Residue-level effects of mutations in a helical minibinder against a bacterial DUF1905 domain-containing protein

The surface covered by the binder is a mostly greasy and aromatic patch on the strands of a bacterial DUF1905 domain-containing protein, bordered by a loop, by a charged stretch of helix and by the end of the chain shown. The binder is an 88-residue minibinder that meets this patch with its second and third helices and the loops that follow them. All structures and outcomes described here were computed; none has been checked at the bench.

Target sequence: VLKMPQVVCSVGEIFPGMHCLWVPDETVNSFGKQKRVIATAAKLQWHCAFNKSKTHGYYIYLNKEKFKELNLKNGSKIKIDFKADTTDLQ
Starting binder sequence: SKKEKKLKNKAIMKKILEEMLKILKRSGSPEKERQLRSERKTFQNVAKNMSKDELRDMLEMILNAFDMPEDDRKYLMRLFDEDIKKKQ

In the starting design, the binder's F43, V46, M50, M58 and M61 were modelled against the target's F15 and M18 and the neighbouring Y59 and Y61. Polar contacts surrounded this core: binder R34 with target E65, E39 with Y61, T42 with K64, N64 with N51, and D67 with R36. Each design below was compared with the incumbent, the best design up to that point.

1. M61T, in helix 3 of the binder, was predicted to be harmless, ranking level with the starting design, which remained the incumbent. M61 had packed on the target's F15, N51, Y59 and Y61. The shorter T61 kept only the two tyrosines but added a hydrogen bond to Y59, and the binder's A65 now packed on Y61. The new polar contact may have offset the lost greasy contact.

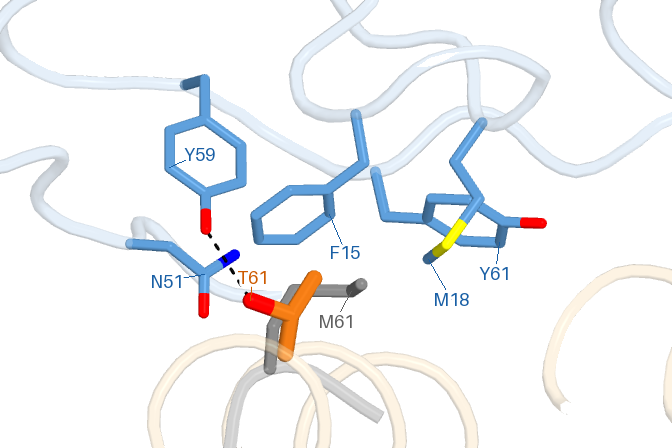
M61T, with the old side chain in gray, the new one in orange and the target's F15, M18, N51, Y59 and Y61 in blue. Throughout, dashed lines are the polar contacts of just the one model drawn; the description keeps to bonds found in a majority of the models.

2. M50L, in the loop between helices 2 and 3, was predicted to be helpful; it ranked higher than the starting design and became the incumbent. Both side chains packed on the target's F15, so the contact at this position was the same in kind. Elsewhere, the backbone of the binder's N64 gained a hydrogen bond to target R36, while binder D67 came close to target D88, a like charge. Leucine is greasy like methionine but less flexible, which may have suited a position facing an aromatic ring.

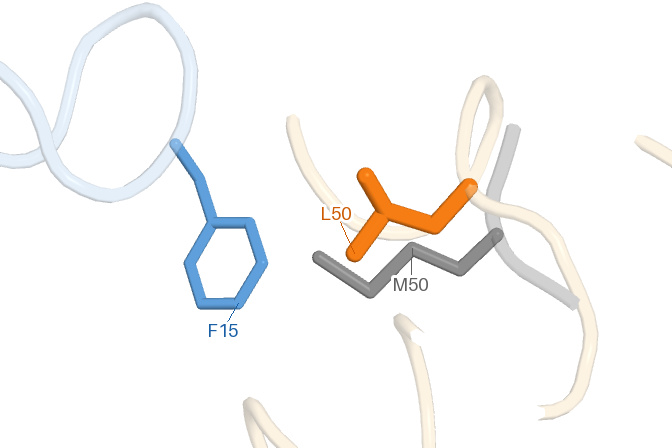
M50L beside the target's F15.

3. R34D/F43A/N64F, two mutations in helix 2 and one in helix 3, ranked far lower than the incumbent, which was kept. R34 had formed a salt bridge with target E65; D34 made no lasting contact. F43 had packed on target M18 and Y61, and A43 was left with only a faint touch on M18. F64 packed on target A49 but gave up the hydrogen bonds N64 had made to N51 and, through its backbone, to R36. Binder Q35 and E39 picked up new hydrogen bonds around the target's N63, K64 and E65. The loss of charge pairing and greasy surface together probably outweighed them, though the share of each mutation is unknown.

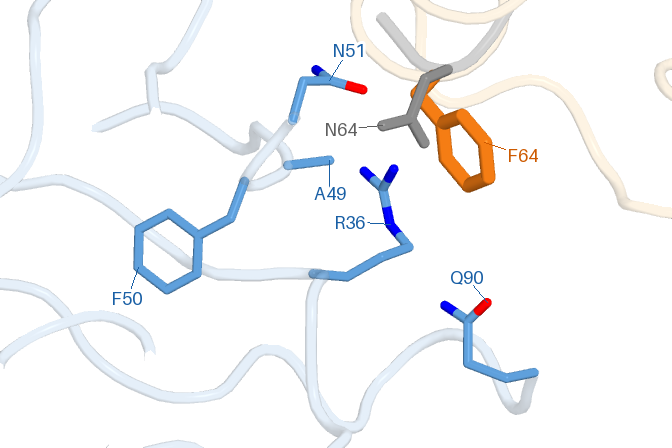
N64F, with the target's R36, A49, F50, N51 and Q90.

4. V46L/A65E/D67E was predicted to be harmful, a plain step down, and the incumbent stayed. In helix 2, V46 had packed on the target's F15 and M18; the longer L46 packed on G17 and M18 instead. In helix 3, A65 had only grazed target Y61, whereas E65 packed on it. In the loop beyond, E67 preserved D67's salt bridge with target R36 and was no longer close to D88. The binder's R34 lost its salt bridge with target E65, which may have contributed, but the design does not show which mutation was responsible.

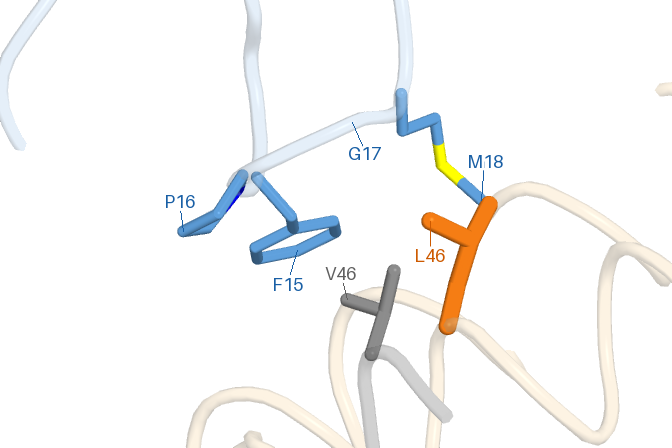
V46L, with the target's F15, P16, G17 and M18.

5. E39K/T42V/F43M, all in helix 2, ranked far below the incumbent, which was retained. E39 had hydrogen-bonded to target Y61 and packed on Y61 and N63; K39 only brushed Y61. V42 touched the target as lightly as T42 had. M43 lost most of F43's packing on target M18 and Y61. The salt bridges from binder R34 to target E65 and from D57 to K54 also disappeared. A positive charge at position 39, near the target's K64, was probably unfavourable, but the three changes were not separated.

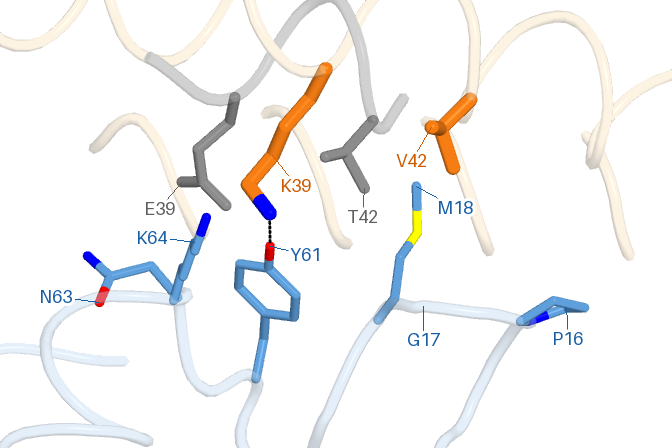
E39K and T42V, with the target's P16, G17, M18, Y61, N63 and K64.

6. L24V/M61T/D67E was predicted to be helpful: it ranked higher than the incumbent and replaced it. Position 24, in helix 1, made no lasting contact with the target before or after. T61 hydrogen-bonded to target Y59 and still packed on Y59 and Y61. E67 held the salt bridge to target R36 and added packing on L89, although it now sat near D85, another acid. The binder's V46, E54 and A65 gained packing on target G17, F15 and Y61 respectively, while D57 lost its salt bridge with K54 and N64 its backbone hydrogen bond to R36. M61T had been neutral alone in the starting design, so the gain may have come from the other mutations or from the combination.

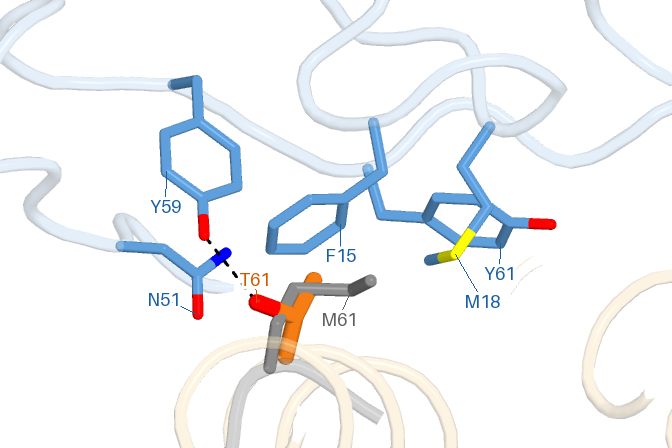
M61T, with the target's F15, M18, N51, Y59 and Y61.

7. L50F, in the loop between helices 2 and 3, was predicted to be strongly harmful, and the incumbent was kept. F50 still packed on the target's F15 and even added P16. However, the binder's V46 no longer packed on target G17, nor E54 on F15. The contacts at position 50 itself do not account for so large a drop; the bulk of the aromatic ring may have disturbed its surroundings.

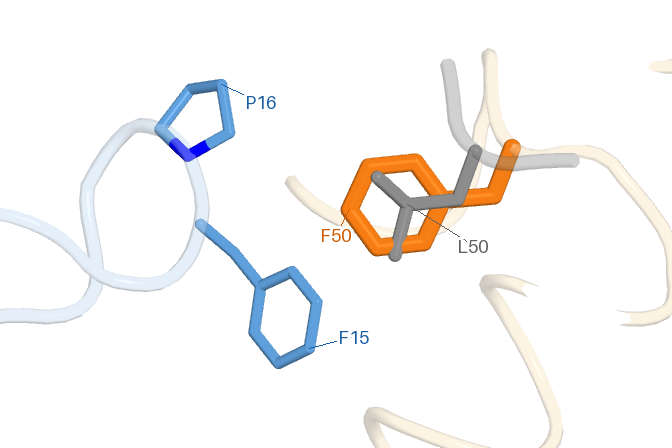
L50F, with the target's F15 and P16.

8. Q35E/V46A/P69S was predicted to be harmless, ranking level with the incumbent, which stayed in place. In helix 2, E35 formed a hydrogen bond to target N63, where Q35 had made only slight contact. A46 packed on target P16 and M18, whereas V46 had packed on F15, G17 and M18. In the loop after helix 3, S69 merely touched target L89, having replaced a proline that packed on L89 and Q90. Binder I62 gained packing on target M18. Small gains and losses may have balanced, but the individual effects cannot be read from this design.

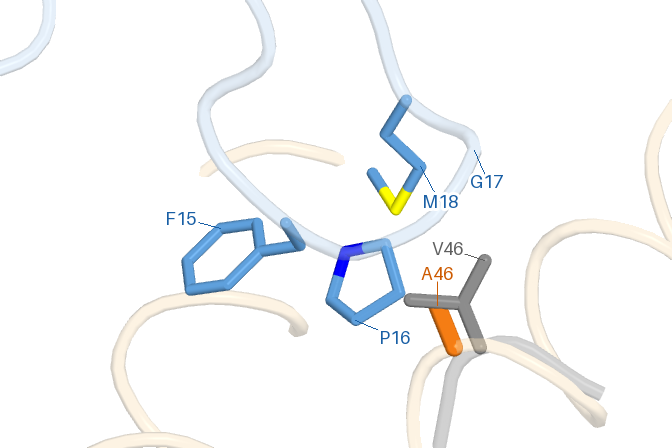
V46A, with the target's F15, P16, G17 and M18.

9. Q35A, a single change in helix 2, made no predicted difference, and the incumbent was unchanged. Q35 had lightly touched the target's N63 and E65, and A35 still touched N63. The binder's E31 was no longer close to target E65, a like charge. With so little contact to lose, the polar side chain was probably contributing little here.

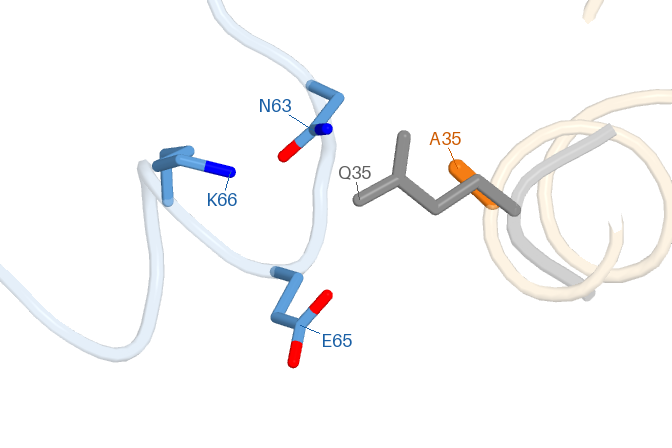
Q35A, with the target's N63, E65 and K66.

10. F43L/E54K/E60Y ranked lower than the incumbent, which was carried on. In helix 2, L43 packed on target M18 but lost the contact F43 had made with Y61. In helix 3, K54 packed on target F15 just as E54 had, and Y60 touched N51 no more firmly than E60. T61 of the binder gained packing on M18. Losing an aromatic ring beside Y61 is a plausible cause, but the two accompanying mutations leave this unproven.

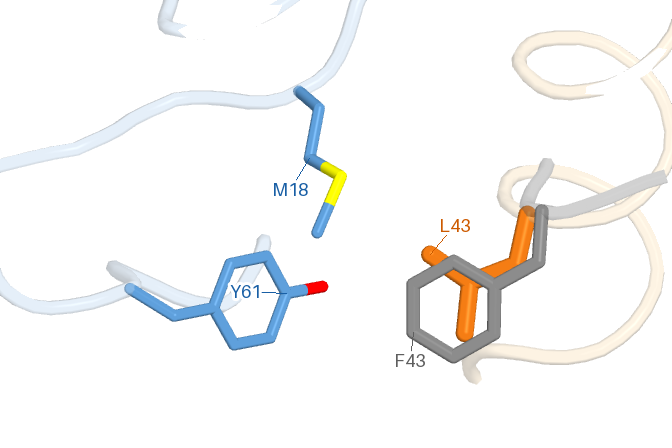
F43L, with the target's M18 and Y61.

11. M58F, in helix 3, was predicted to be harmful, and the incumbent held its place. Both M58 and F58 packed on the target's F15 and M18, so the direct contacts looked alike. Around them, binder E39 lost its packing on target N63 and V46 its packing on M18, while T61 gained M18. The stiffer, bulkier ring may have been harder to accommodate than the flexible methionine.

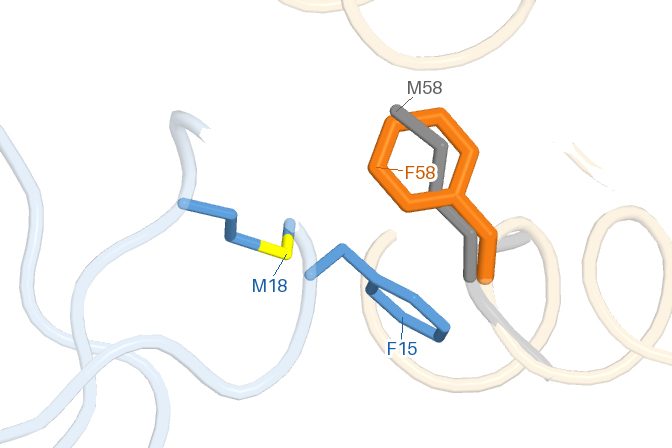
M58F, with the target's F15 and M18.

12. N64D, also in helix 3, was predicted to be strongly harmful and did not displace the incumbent. N64 had packed on the target's A49 and hydrogen-bonded to N51; D64 packed on N51 without that hydrogen bond. E67 of the binder lost its packing on target L89, though it also moved away from D85. Binder D57 regained a salt bridge with target K54, and T61 packed on I14 and F15. The two side chains are nearly the same size, so the added negative charge is the likeliest problem.

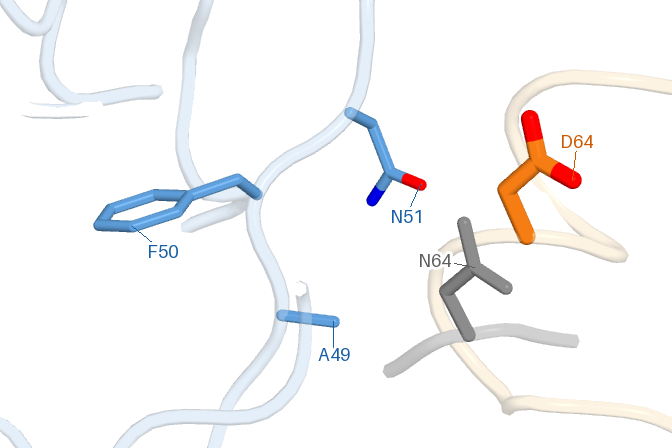
N64D, with the target's A49, F50 and N51.

13. D57S, near the start of helix 3, was predicted to be harmless, and the incumbent remained. D57 had only grazed the target's F15; S57 grazed F15 and Y59. In the incumbent, D57 no longer had the salt bridge to target K54 seen in the starting design, so removing its charge probably cost little.

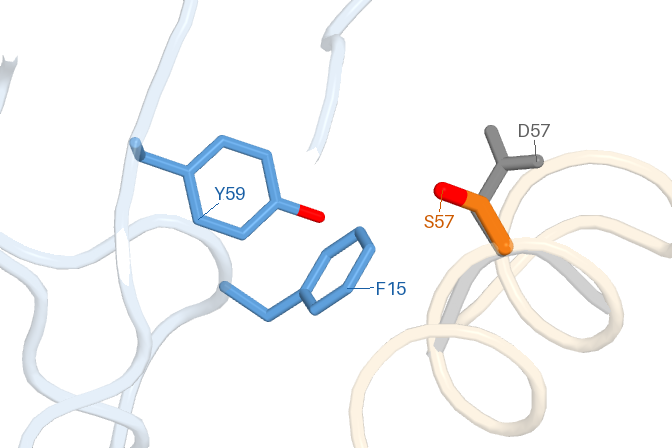
D57S, with the target's F15 and Y59.

14. R34F/E39R/L50F, two mutations in helix 2 and one in the following loop, ranked far below the incumbent, which was kept. The prediction did not settle on a reliable placement for this variant, so its new contacts cannot be described. At stake were the salt bridge from R34 to target E65, the hydrogen bonds from E39 to Y61 and to the backbone of K64, and the packing of L50 on F15. L50F had been strongly harmful alone and may account for much of the result; the effects of the other two remain unresolved.

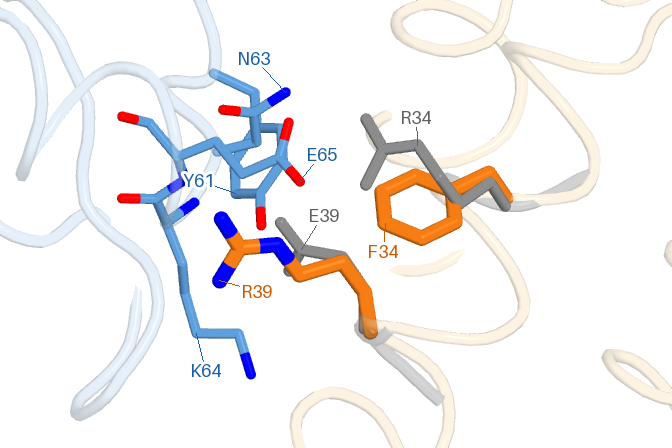
R34F and E39R, laid onto the earlier design's pose, with the target's Y61, N63, K64 and E65.

15. T42D/E67Q/P69V came out level with the incumbent, a harmless set by prediction, and the incumbent was retained. In helix 2, D42 exchanged T42's hydrogen bond to target K64 for a salt bridge. In the loop after helix 3, Q67 gave up the salt bridge to target R36 and the packing on L89, and packed on H47 instead. V69 kept P69's packing on L89 but not on Q90. Binder F43 lost its packing on M18, and E39 on N63, while T61 gained M18. The new charge pair at position 42 may have compensated for the one lost at position 67.

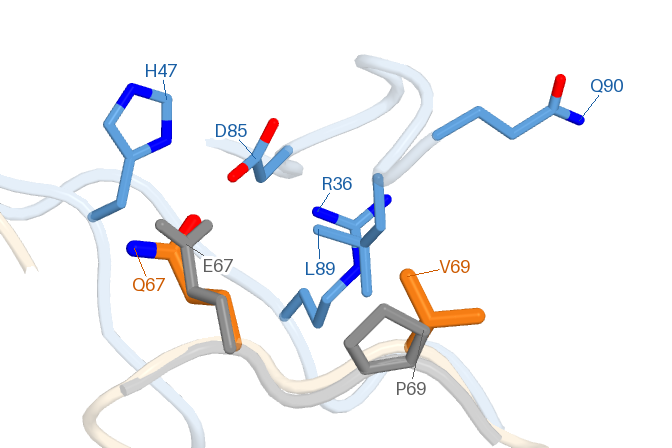
E67Q and P69V, with the target's R36, H47, D85, L89 and Q90.

16. I62R, in helix 3, was predicted to be strongly harmful, leaving the incumbent in place. I62 had touched the target's M18 only lightly, and the variant again lacked a dependable modelled placement, so no contacts can be assigned to R62. A large positive charge is a poor match for greasy surroundings, which may explain the drop.

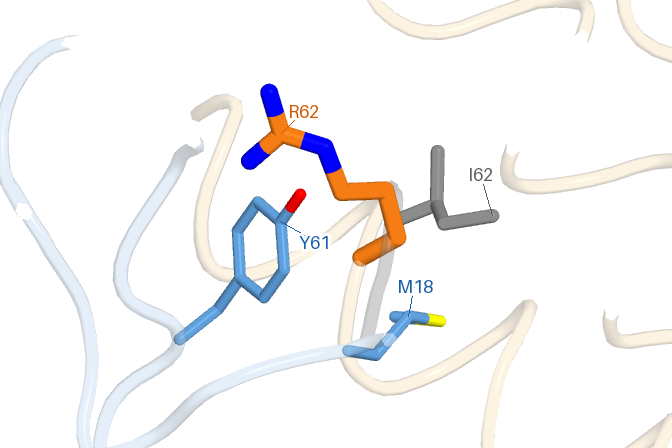
I62R, laid onto the earlier design's pose, with the target's M18 and Y61.

The best design overall was the incumbent set by L24V/M61T/D67E on top of M50L. It ranked far higher than the starting design, and its interface was modelled with confidence.

Final binder sequence: SKKEKKLKNKAIMKKILEEMLKIVKRSGSPEKERQLRSERKTFQNVAKNLSKDELRDMLETILNAFEMPEDDRKYLMRLFDEDIKKKQ

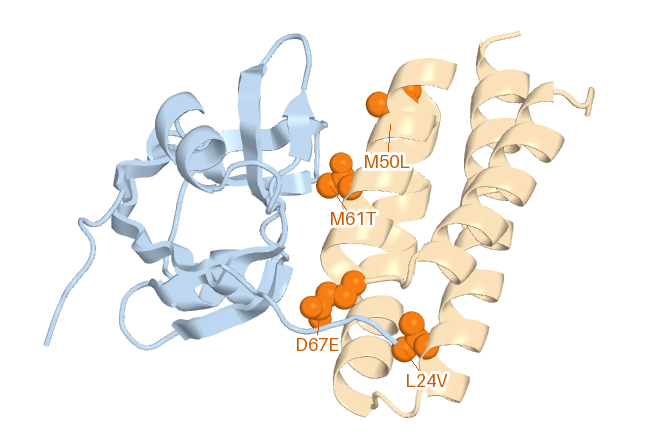
The whole final complex, with the target in pale blue, the binder in pale orange and the side chains that differ from the start as orange spheres.

The predictions favored a binder that presents a compact greasy core to the target's F15 and M18. Position 50 was the clearest case: leucine ranked above methionine, and phenylalanine fell far behind. At position 58, methionine was preferred to phenylalanine. F43 also reached target Y61, and every design that replaced it with alanine, methionine or leucine ranked lower, though always alongside other mutations. Position 46 looked more forgiving, since alanine appeared in a harmless set.

Around that core, the target favored specific polar partners. N64, facing A49 and N51, was best left as asparagine: aspartate alone was strongly harmful, and phenylalanine appeared in a strongly harmful set. An acid at position 39, near Y61 and K64, and arginine at position 34, opposite E65, were retained throughout; their replacements appeared only in strongly harmful combinations, so their separate importance is likely but unproven. Threonine at position 61 suited Y59 and Y61 at no predicted cost. Glutamate at position 67 can pair with R36, but a harmless set lacked that pair, so it may not be essential.

Positions 35 and 57 tolerated loss of their side-chain chemistry, and position 69 changed within harmless sets. The changes to avoid, by these predictions, are extra aromatic bulk at positions 50 and 58, a negative charge at position 64 and a positive charge at position 62; a positive charge at position 39 is also suspect.